User: I have a nanobody designed against phosphoribosyl-ATP pyrophosphatase. How does it sit on the target?

Target: MELSNVLYEVSKVIEDRKVNPKEGSYTNYLFDKGIDKILKKVGEEATETVIASKNDDNKEVIYEMSDLMYHLSVLLSIKGLSWDDVFEELARRELKESNLKKFNTKGEI

Starting nanobody: DVQLQASGGGSVQAGGSLRLSCVASQNIVIMSGLGWYRQVPGSQRERVALIAIAGINYAGSVEGRFTISRDNAKNSIYLQMNNLKPEDSAVYYCRATPYRTYWGQGTQVTVSS

The two are predicted to dock like this:
């Protein structure tokens, strides 16, 4: 499998669990709990990524970032979106940023 | 992979109605997101209405005037547009999201004052 396709393959499995529920599946557990649970997990995994980054533990950074990306994939699915929507926005920003001048207002994300 | 055929656009006077239709080449029952977006020249495509597991979402500017619906037996998605305004003039695109996002070819809606 091409590594660039991994998020789409993860998304395929997530979508499959919606139409073919599987007992014991964590994805089905998340769908059953609903959006507030999914949102909580996104916040938790983002926080764990921050903590891992401060602990100088690159294996843990990769682990927590992968968990974050998985939960973001579930969030996209429940919102009727895909990683294409995210990547199209990032691509749009890259084109807008080209040749930006010397000074920008400091902002918060 | 998923082909979408949009139709139903046209010209109408302000206050009028139009109904857009979109036929999918695959079973829409399995798709996580079904919707309509619109675009005016020089702007990004913007969401008009989206059916998702989390709920049905409308752009604030069309809420109460537009209604999205689906007919699973016909693999079709609809947008009923009432009380149309000149600001609603745009190319309207249907979309479907099995695990990637697919777009229809668009249908022009023109609302004259």
């Amino acid at each position: 499998m091409e590594l660039s396709n991994v998020l789409y393959e993860v998304s395929k499995v997530i979508e499959d669990r919606k139409v073919n529920p599987k007992e014991g599946s964590y994805t089905n557990y998340l769908f059953d709990k609903g959006i507030d649970k999914i949102l909580k997990k996104v916040g938790e995994e983002a926080t764990e990524t921050v903590i891992a980054s401060k602990n100088d533990d690159n294996k843990e950074v990769i682990y927590e970032m992968s968990d974050l990306m998985y939960h973001l994939s579930v969030l996209l699915s429940i919102k009727g979106l895909s990683w294409d929507d995210v990547f199209e926005e990032l691509a749009r920003r890259e084109l807008k940023e080209s040749n930006l001048k010397k000074f920008n207002t400091k902002g918060e994300i | 992979d998923v082909q979408l055929q949009a139709s139903g656009g046209g010209s109408v006077q302000a206050g009028g109605s139009l109904r857009l239709s979109c036929v999918a080449s695959q079973n829409i029952v399995i798709m996580s997101g079904l919707g309509w977006y619109r675009q005016v020249p020089g702007s990004q495509r913007e969401r008009v209405a989206l059916i998702a597991i989390a709920g049905i979402n409308y752009a604030g500017s069309v809420e109460g005037r537009f209604t999205i619906s689906r007919d699973n037996a016909k693999n079709s998605i609809y947008l009923q547009m009432n009380n149309l305004k000149p600001e609603d003039s745009a190319v309207y695109y249907c979309r479907a999201t099995p695990y990637r996002t697919y777009w229809g070819q668009g249908t022009q809606v023109t609302v004259s004052s």

Model: The complexes here are models, and every binding outcome is a prediction drawn from them rather than a measurement. Numbering is sequential along each chain, not by an antibody scheme.

The site is mostly helical, with a loop at target G80, L81 and S82. In the nanobody's CDR1, I30 rests on target V19 and S32 hydrogen-bonds to target E15. CDR2 lies against target K18, I78 and K79. CDR3 covers the loop, reaches target Y8, S11 and K12, and forms salt bridges from its R95 and R100 to target D85 and D84. Framework Q44 touches target R92.

This design is our initial reference, and any variant predicted to beat the reference replaces it.

User: Nanobody M31 in CDR1 has no steady contact, while A54 in CDR2 packs and makes a backbone hydrogen bond with target I78. Would I regret ordering M31->F with A54->V?

Model: Not really; predicted binding is about unchanged, so the reference stays. F31 also finds no steady partner. V54 keeps the backbone bond and additionally reaches target I35 and K79, so there seems to be room for a larger nonpolar group.

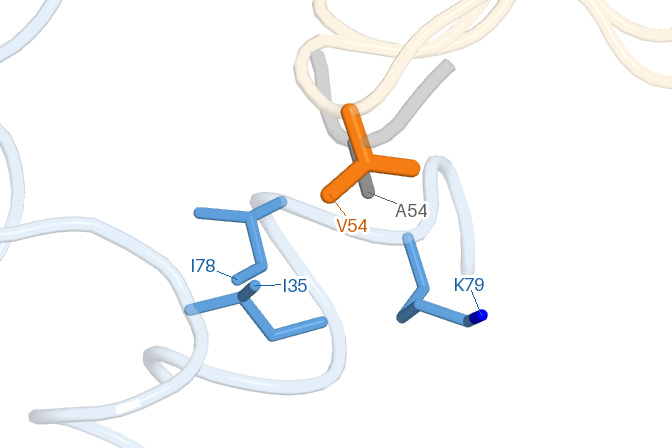
A54->V beside target I35, I78 and K79, with the old side chain gray, the new one orange and target residues blue. The close-ups each come from a single predicted structure, whose polar contacts are dashed; the text counts only contacts that most of the models share.

User: What do S32->R, A52->Q, I53->E and R100->N do to affinity? S32 bonds to target E15, A52 touches target K79, I53 contacts target K18 and I78, and R100 engages target Y8 and D84.

Model: They reduce predicted affinity sharply, and the complex cannot be modeled reliably. Putting a charge against nonpolar target I78 and removing a salt bridge are plausible causes, though four simultaneous substitutions cannot be separated.

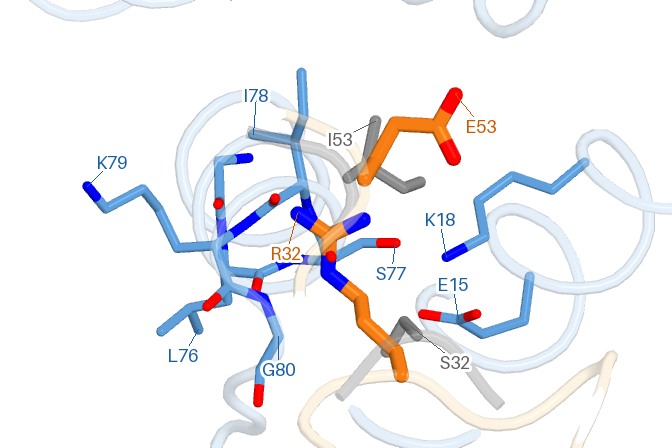
I53->E and S32->R overlaid on the reference pose, near target E15, K18 and I78.

User: G33 in CDR1 grazes target G80, and R100 in CDR3 pairs with target D84. What affinity change is expected for G33->Y with R100->H?

Model: A large predicted decrease, with no dependable pose. Tyrosine may not fit where glycine sits, and histidine, shorter and mostly neutral, is a poor stand-in for arginine beside an aspartate.

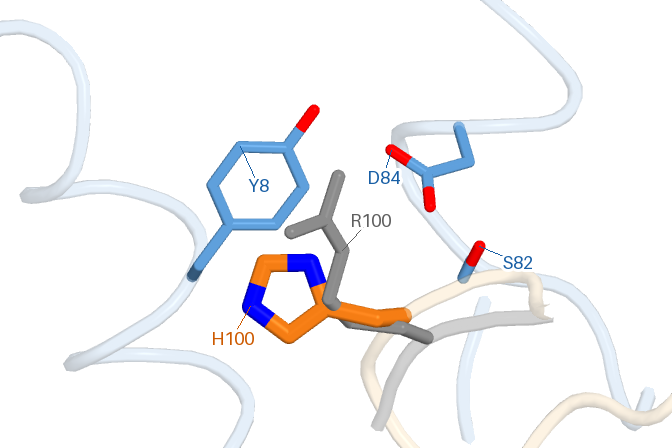
R100->H with target Y8, S82 and D84.

User: Should I expect G33->K with T97->D to leave binding intact? Besides G33's light contact, T97 in CDR3 lies along the target loop and hydrogen-bonds to its G80 backbone.

Model: Expect a change, much for the worse; the model settles on no clear arrangement. Both substitutions bring charge to the same loop, where burying it would probably be costly.

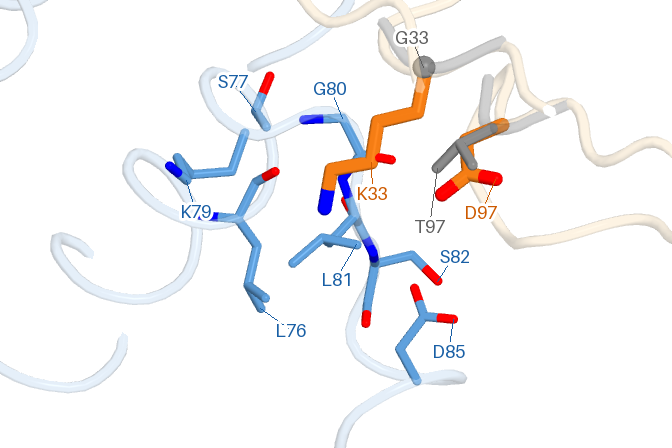
T97->D and G33->K overlaid on the reference pose, around target G80, L81 and S82.

User: I need something at least as good as the reference. Does A52->Q with P98->Y qualify? A52 rests on target K79, and P98 in CDR3 only brushes target E15.

Model: Yes, it is predicted to surpass the reference and replaces it. Q52 adds a hydrogen bond to the target K79 backbone, and Y98 packs against target E15. Either may outweigh what disappears: A54's contacts with target I78 and R100's hydrogen bond to target Y8.

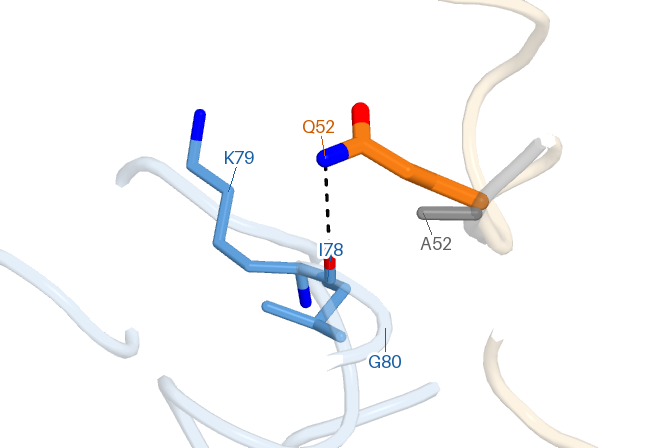
A52->Q beside target I78, K79 and G80.

User: Do M31->E, G33->V, Q52->Y and T97->N cost us anything? M31 skims target K18, G33 skims target G80, and Q52 and T97 bond to the target backbone at K79 and G80.

Model: Yes, a great deal of predicted binding, and no trustworthy pose emerges. Three substitutions add bulk around target K79 and G80, so crowding is a reasonable guess.

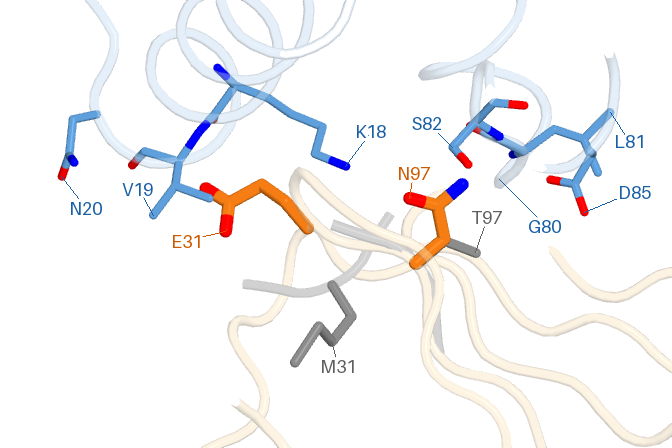
T97->N and M31->E overlaid on the reference pose, near target K18, V19 and loop residues G80 to S82.

User: Would I regret G33->R, L50->Y, I53->V and Y98->P? G33 and CDR2's L50 lightly touch the target loop, I53 packs on target K18 and I78, and Y98 on target E15.

Model: Probably; predicted binding is far worse, without a reliable pose. Replacement of G33 keeps appearing in such variants, which suggests little room there, although it never changes alone.

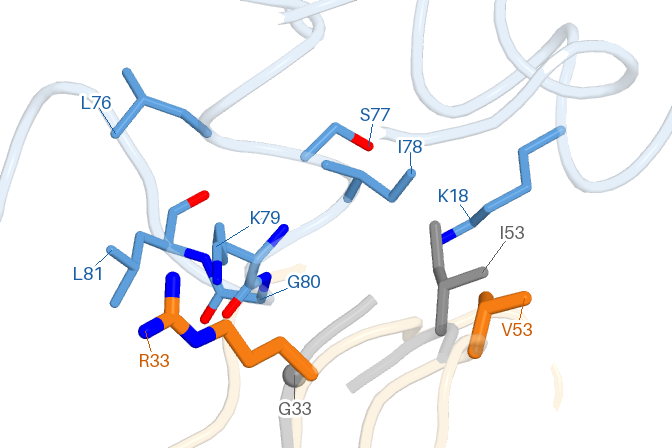
I53->V and G33->R overlaid on the reference pose, near target K18, I78 and G80.

User: A54 now lacks a steady contact, and Y98 leans on target E15. What does A54->V with Y98->D do to affinity?

Model: It raises predicted affinity, and this becomes the reference. V54 packs against target I35 and I78, while D98 only grazes target E15, L81 and S82. Nanobody I30 gains a backbone hydrogen bond to target K18, and Q44 loses a bond to target R92. Valine suits the two isoleucines, but it gave no gain alongside M31->F earlier, so it cannot take sole credit.

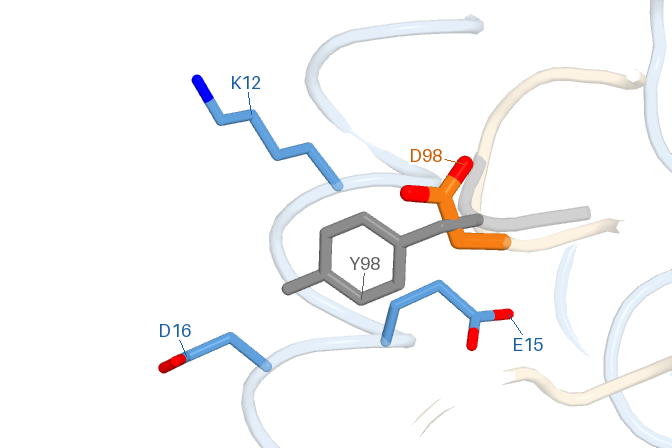
Y98->D near target K12, E15 and D16.

User: What change is expected from I53->L with R95->K? I53 packs on target I78; R95 bonds to the target G80 backbone and pairs with target D85.

Model: None to speak of in the prediction, so the reference stands. L53 touches target F31 as well as I78, and K95 keeps the salt bridge but not the backbone bond. Preserving nonpolar character and positive charge may be enough.

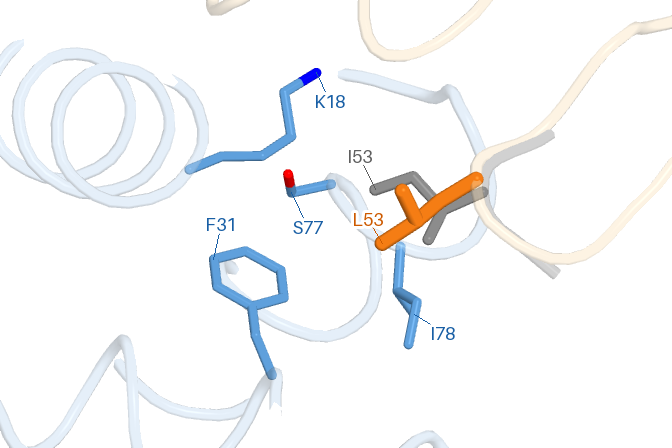
I53->L among target K18, F31, S77 and I78.

User: Should V54->T with D98->T leave binding intact? V54 sits against target I35 and I78, and D98 has only its glancing contacts.

Model: Predicted binding changes for the worse. T98 remains peripheral, T54 loses target I35, and nanobody S32 loses its bond to target E15. Threonine has valine's shape, but its hydroxyl probably suits this nonpolar patch less well.

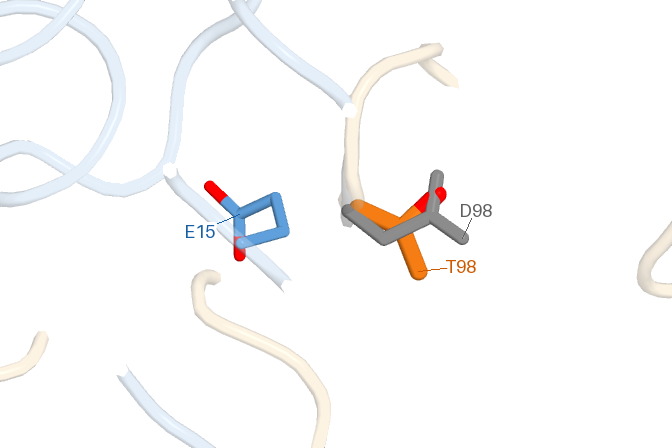
D98->T beside target E15.

User: Does V54->L with T101->I at least match the reference? V54 contacts the two target isoleucines, and T101 in CDR3 hydrogen-bonds to target S82, D84 and D85.

Model: No, it is predicted to fall far short. L54 keeps both contacts. I101 packs against target D84 and D85 but retains only the backbone bond to D84, and nanobody T97 loses target S82. The likelier culprit is swapping a hydroxyl for hydrocarbon in this polar cluster.

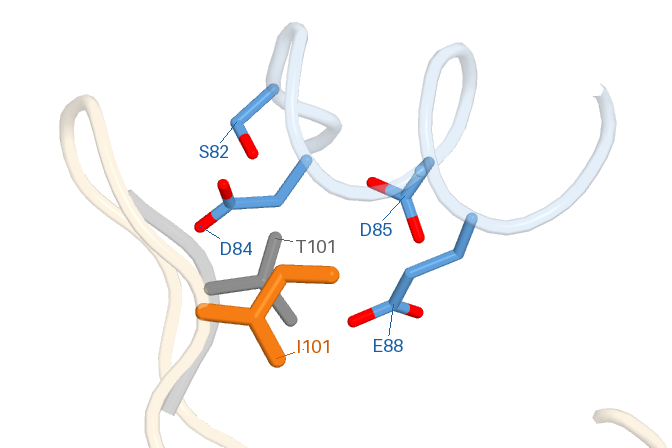
T101->I near target S82, D84, D85 and E88.

User: Does Q52->L with D98->Y cost anything? Q52 packs on target K79 and bonds to its backbone, while D98 skims target E15 and the loop.

Model: Yes, the predicted loss is large. L52 keeps only the packing, and Y98 rests on target E15. Nanobody I30 loses its bond to target K18, and Q44 its contact with target R92. These distant changes could reflect a shifted fit, but the contacts do not explain so large a drop.

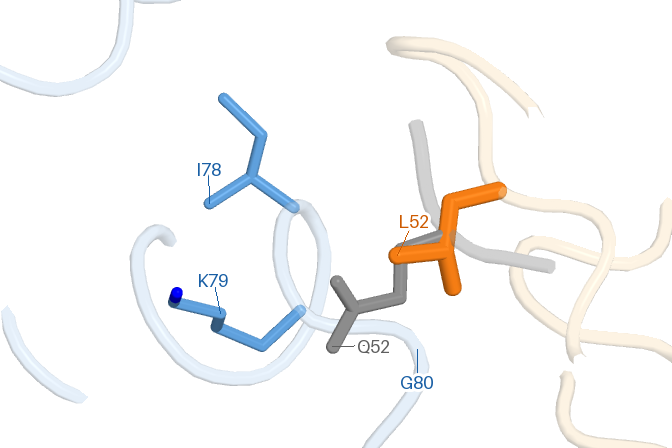
Q52->L beside target I78, K79 and G80.

User: Would I regret M31->W, S32->G, G33->A and L50->R? S32 hydrogen-bonds to target E15 and K18; the others lightly touch target K18, K79 or G80.

Model: Probably, as predicted binding is much worse. A33 packs on target G80 and R50 bonds to the target K79 backbone, but W31 and G32 hold nothing steadily. Nanobody I30 loses target K18 and V19, and Q52 loses its backbone partner. CDR1's weakened grip may outweigh the additions.

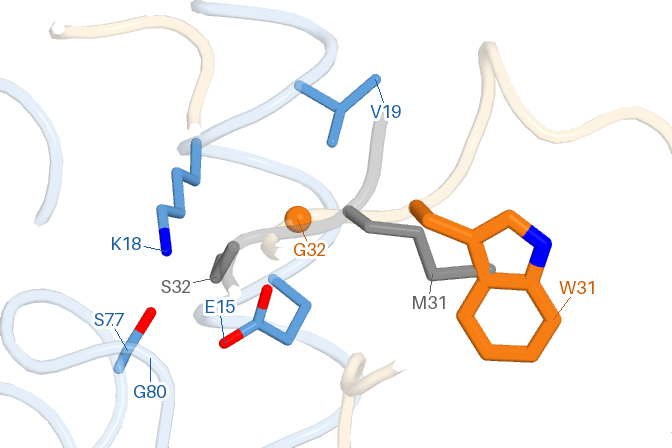
S32->G and M31->W near target E15, K18 and V19.

User: What does S32->T with Y99->L do to affinity? S32 has those two hydrogen bonds, and Y99 in CDR3 lies across target Y8, S11 and K12.

Model: It greatly reduces predicted affinity, leaving the pose uncertain. Leucine lacks the broad ring that covers this helix, and threonine's extra methyl may disturb the serine site. Either could be responsible.

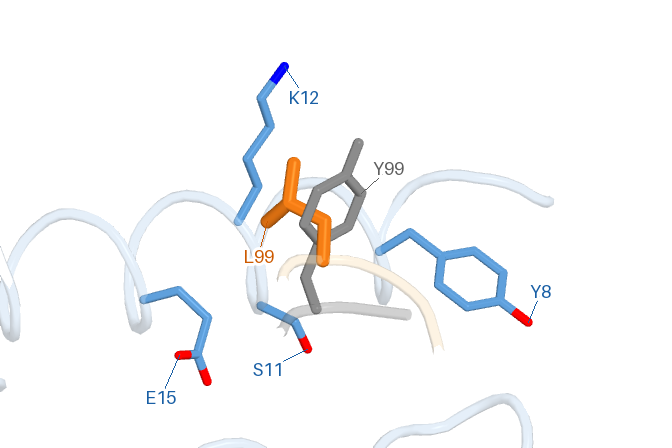
Y99->L overlaid on the reference pose, with target Y8, S11, K12 and E15.

User: Given D98's faint contacts and Y99's packing along that target helix, what change is expected for D98->L with Y99->F?

Model: A predicted decrease. L98 packs on target E15, while F99 keeps target S11 and K12 but loses Y8. Nanobody S32 also loses its bond to target E15, perhaps because the neighboring substitutions disturb that glutamate.

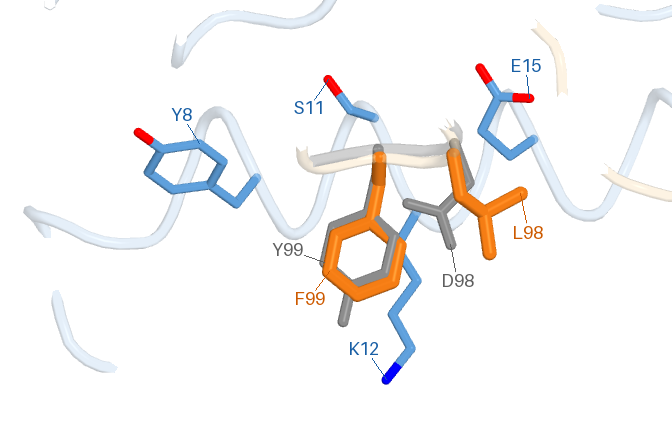
Y99->F and D98->L beside target Y8, S11, K12 and E15.

User: Should S32->R with I53->T leave binding intact? S32 bonds to target E15 and K18, and I53 packs on target I78.

Model: No, it is expected to weaken. R32 forms a salt bridge with target E15 but also presses against positively charged target K18. T53 keeps its packing and bonds to the target I78 backbone, yet nanobody V54 loses I78 and I30 loses its K18 bond. Repulsion and poorer nonpolar packing may offset the new bonds.

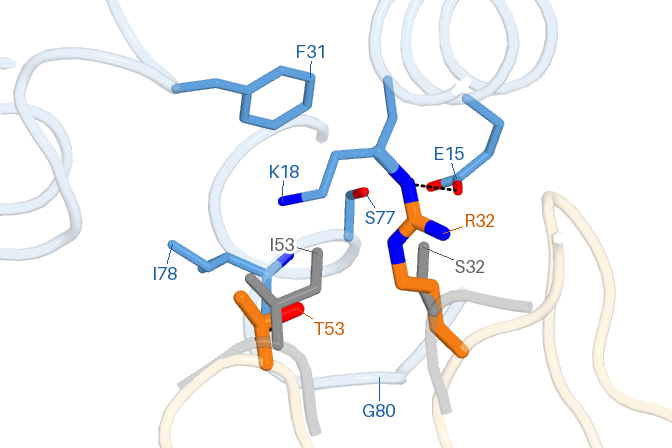
S32->R and I53->T among target E15, K18, F31 and I78.

User: Do V29->P, I30->N, M31->F and Q52->A together meet the reference's standard? V29 has no steady contact, I30 engages target K18 and V19, M31 brushes target K18, and Q52 bonds to target K79's backbone.

Model: Yes, the variant is predicted to exceed it and becomes the reference. P29 and N30 touch only lightly, and F31 takes over the backbone bond to target K18. A52 simply packs on target K79, while nanobody V54 gains that contact and a backbone bond with target I78. A reshaped CDR1 or a smaller residue 52 may let CDR2 settle better.

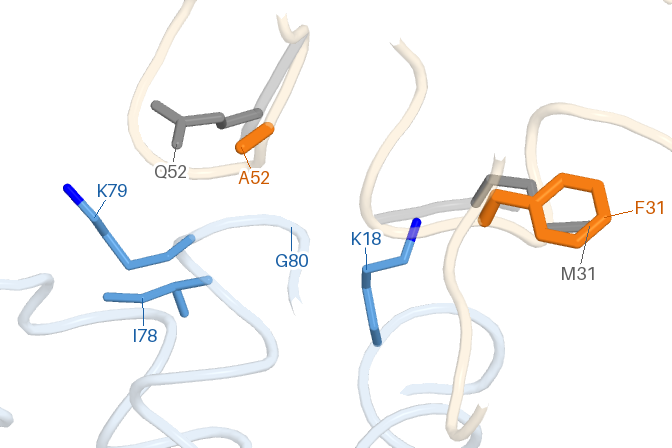
Q52->A and M31->F with target K18, I78, K79 and G80.

User: Does S32->E with Y99->F cost us binding? S32 now bonds to target E15 and the target S77 backbone and packs on K18; Y99 still covers target Y8, S11 and K12.

Model: Yes, predicted binding drops. F99 keeps all three contacts, but E32 retains only its packing on target K18, and nanobody F31 loses its backbone bond. Glutamate probably cannot replace serine as a hydrogen-bond donor, though the missing tyrosine hydroxyl may also matter.

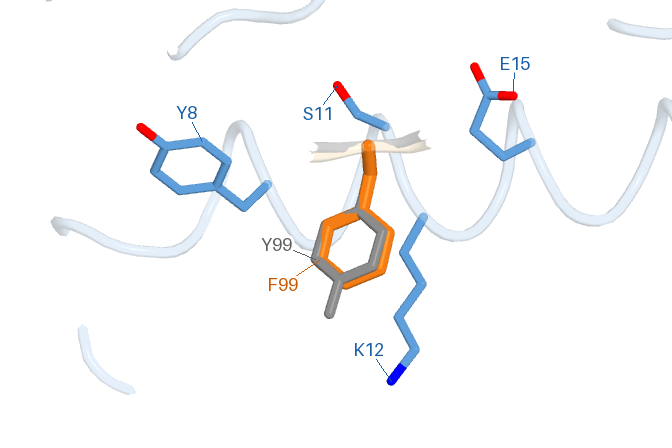
Y99->F against target Y8, S11, K12 and E15.

User: Which design is best overall, and what does this target want?

Model: The best carries V29->P, I30->N, M31->F, A54->V and P98->D, with position 52 back at alanine. It is predicted to bind far better than the start, with a confidently modeled interface.

Final nanobody: DVQLQASGGGSVQAGGSLRLSCVASQNIPNFSGLGWYRQVPGSQRERVALIAIVGINYAGSVEGRFTISRDNAKNSIYLQMNNLKPEDSAVYYCRATDYRTYWGQGTQVTVSS

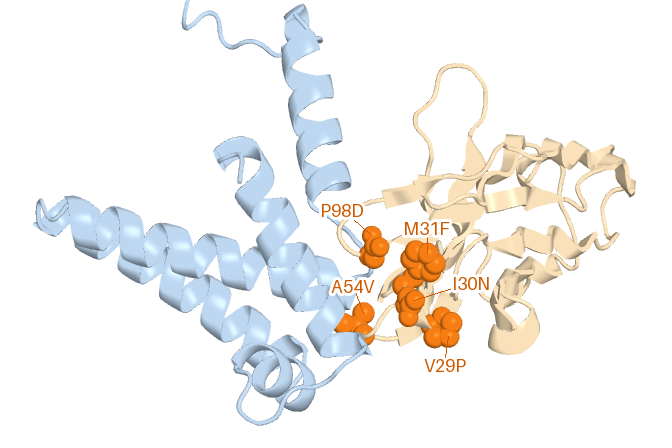
The final complex, with the target pale blue, the nanobody pale orange and side chains differing from the start as orange spheres.

Substitutions always come in groups, so individual preferences are inferences. In CDR1, the predictions favor a small hydrogen-bonding serine at 32, between target E15 and K18, and glycine at 33 beside target G80. In CDR2, they favor alanine or glutamine at 52 against target K79, isoleucine or leucine at 53, and valine at 54, covering target I35 and I78.

In CDR3, they favor positive charges at 95 and 100 for target D85 and D84, threonines at 97 and 101 to hydrogen-bond in and beside the target loop, and tyrosine at 99 across target Y8, S11 and K12. Aspartate at 98 fares well, although its contacts do not show why.

They argue against bulk at 33, either charge at 32, polar side chains at 53 and 54, and removing the hydroxyl at 101.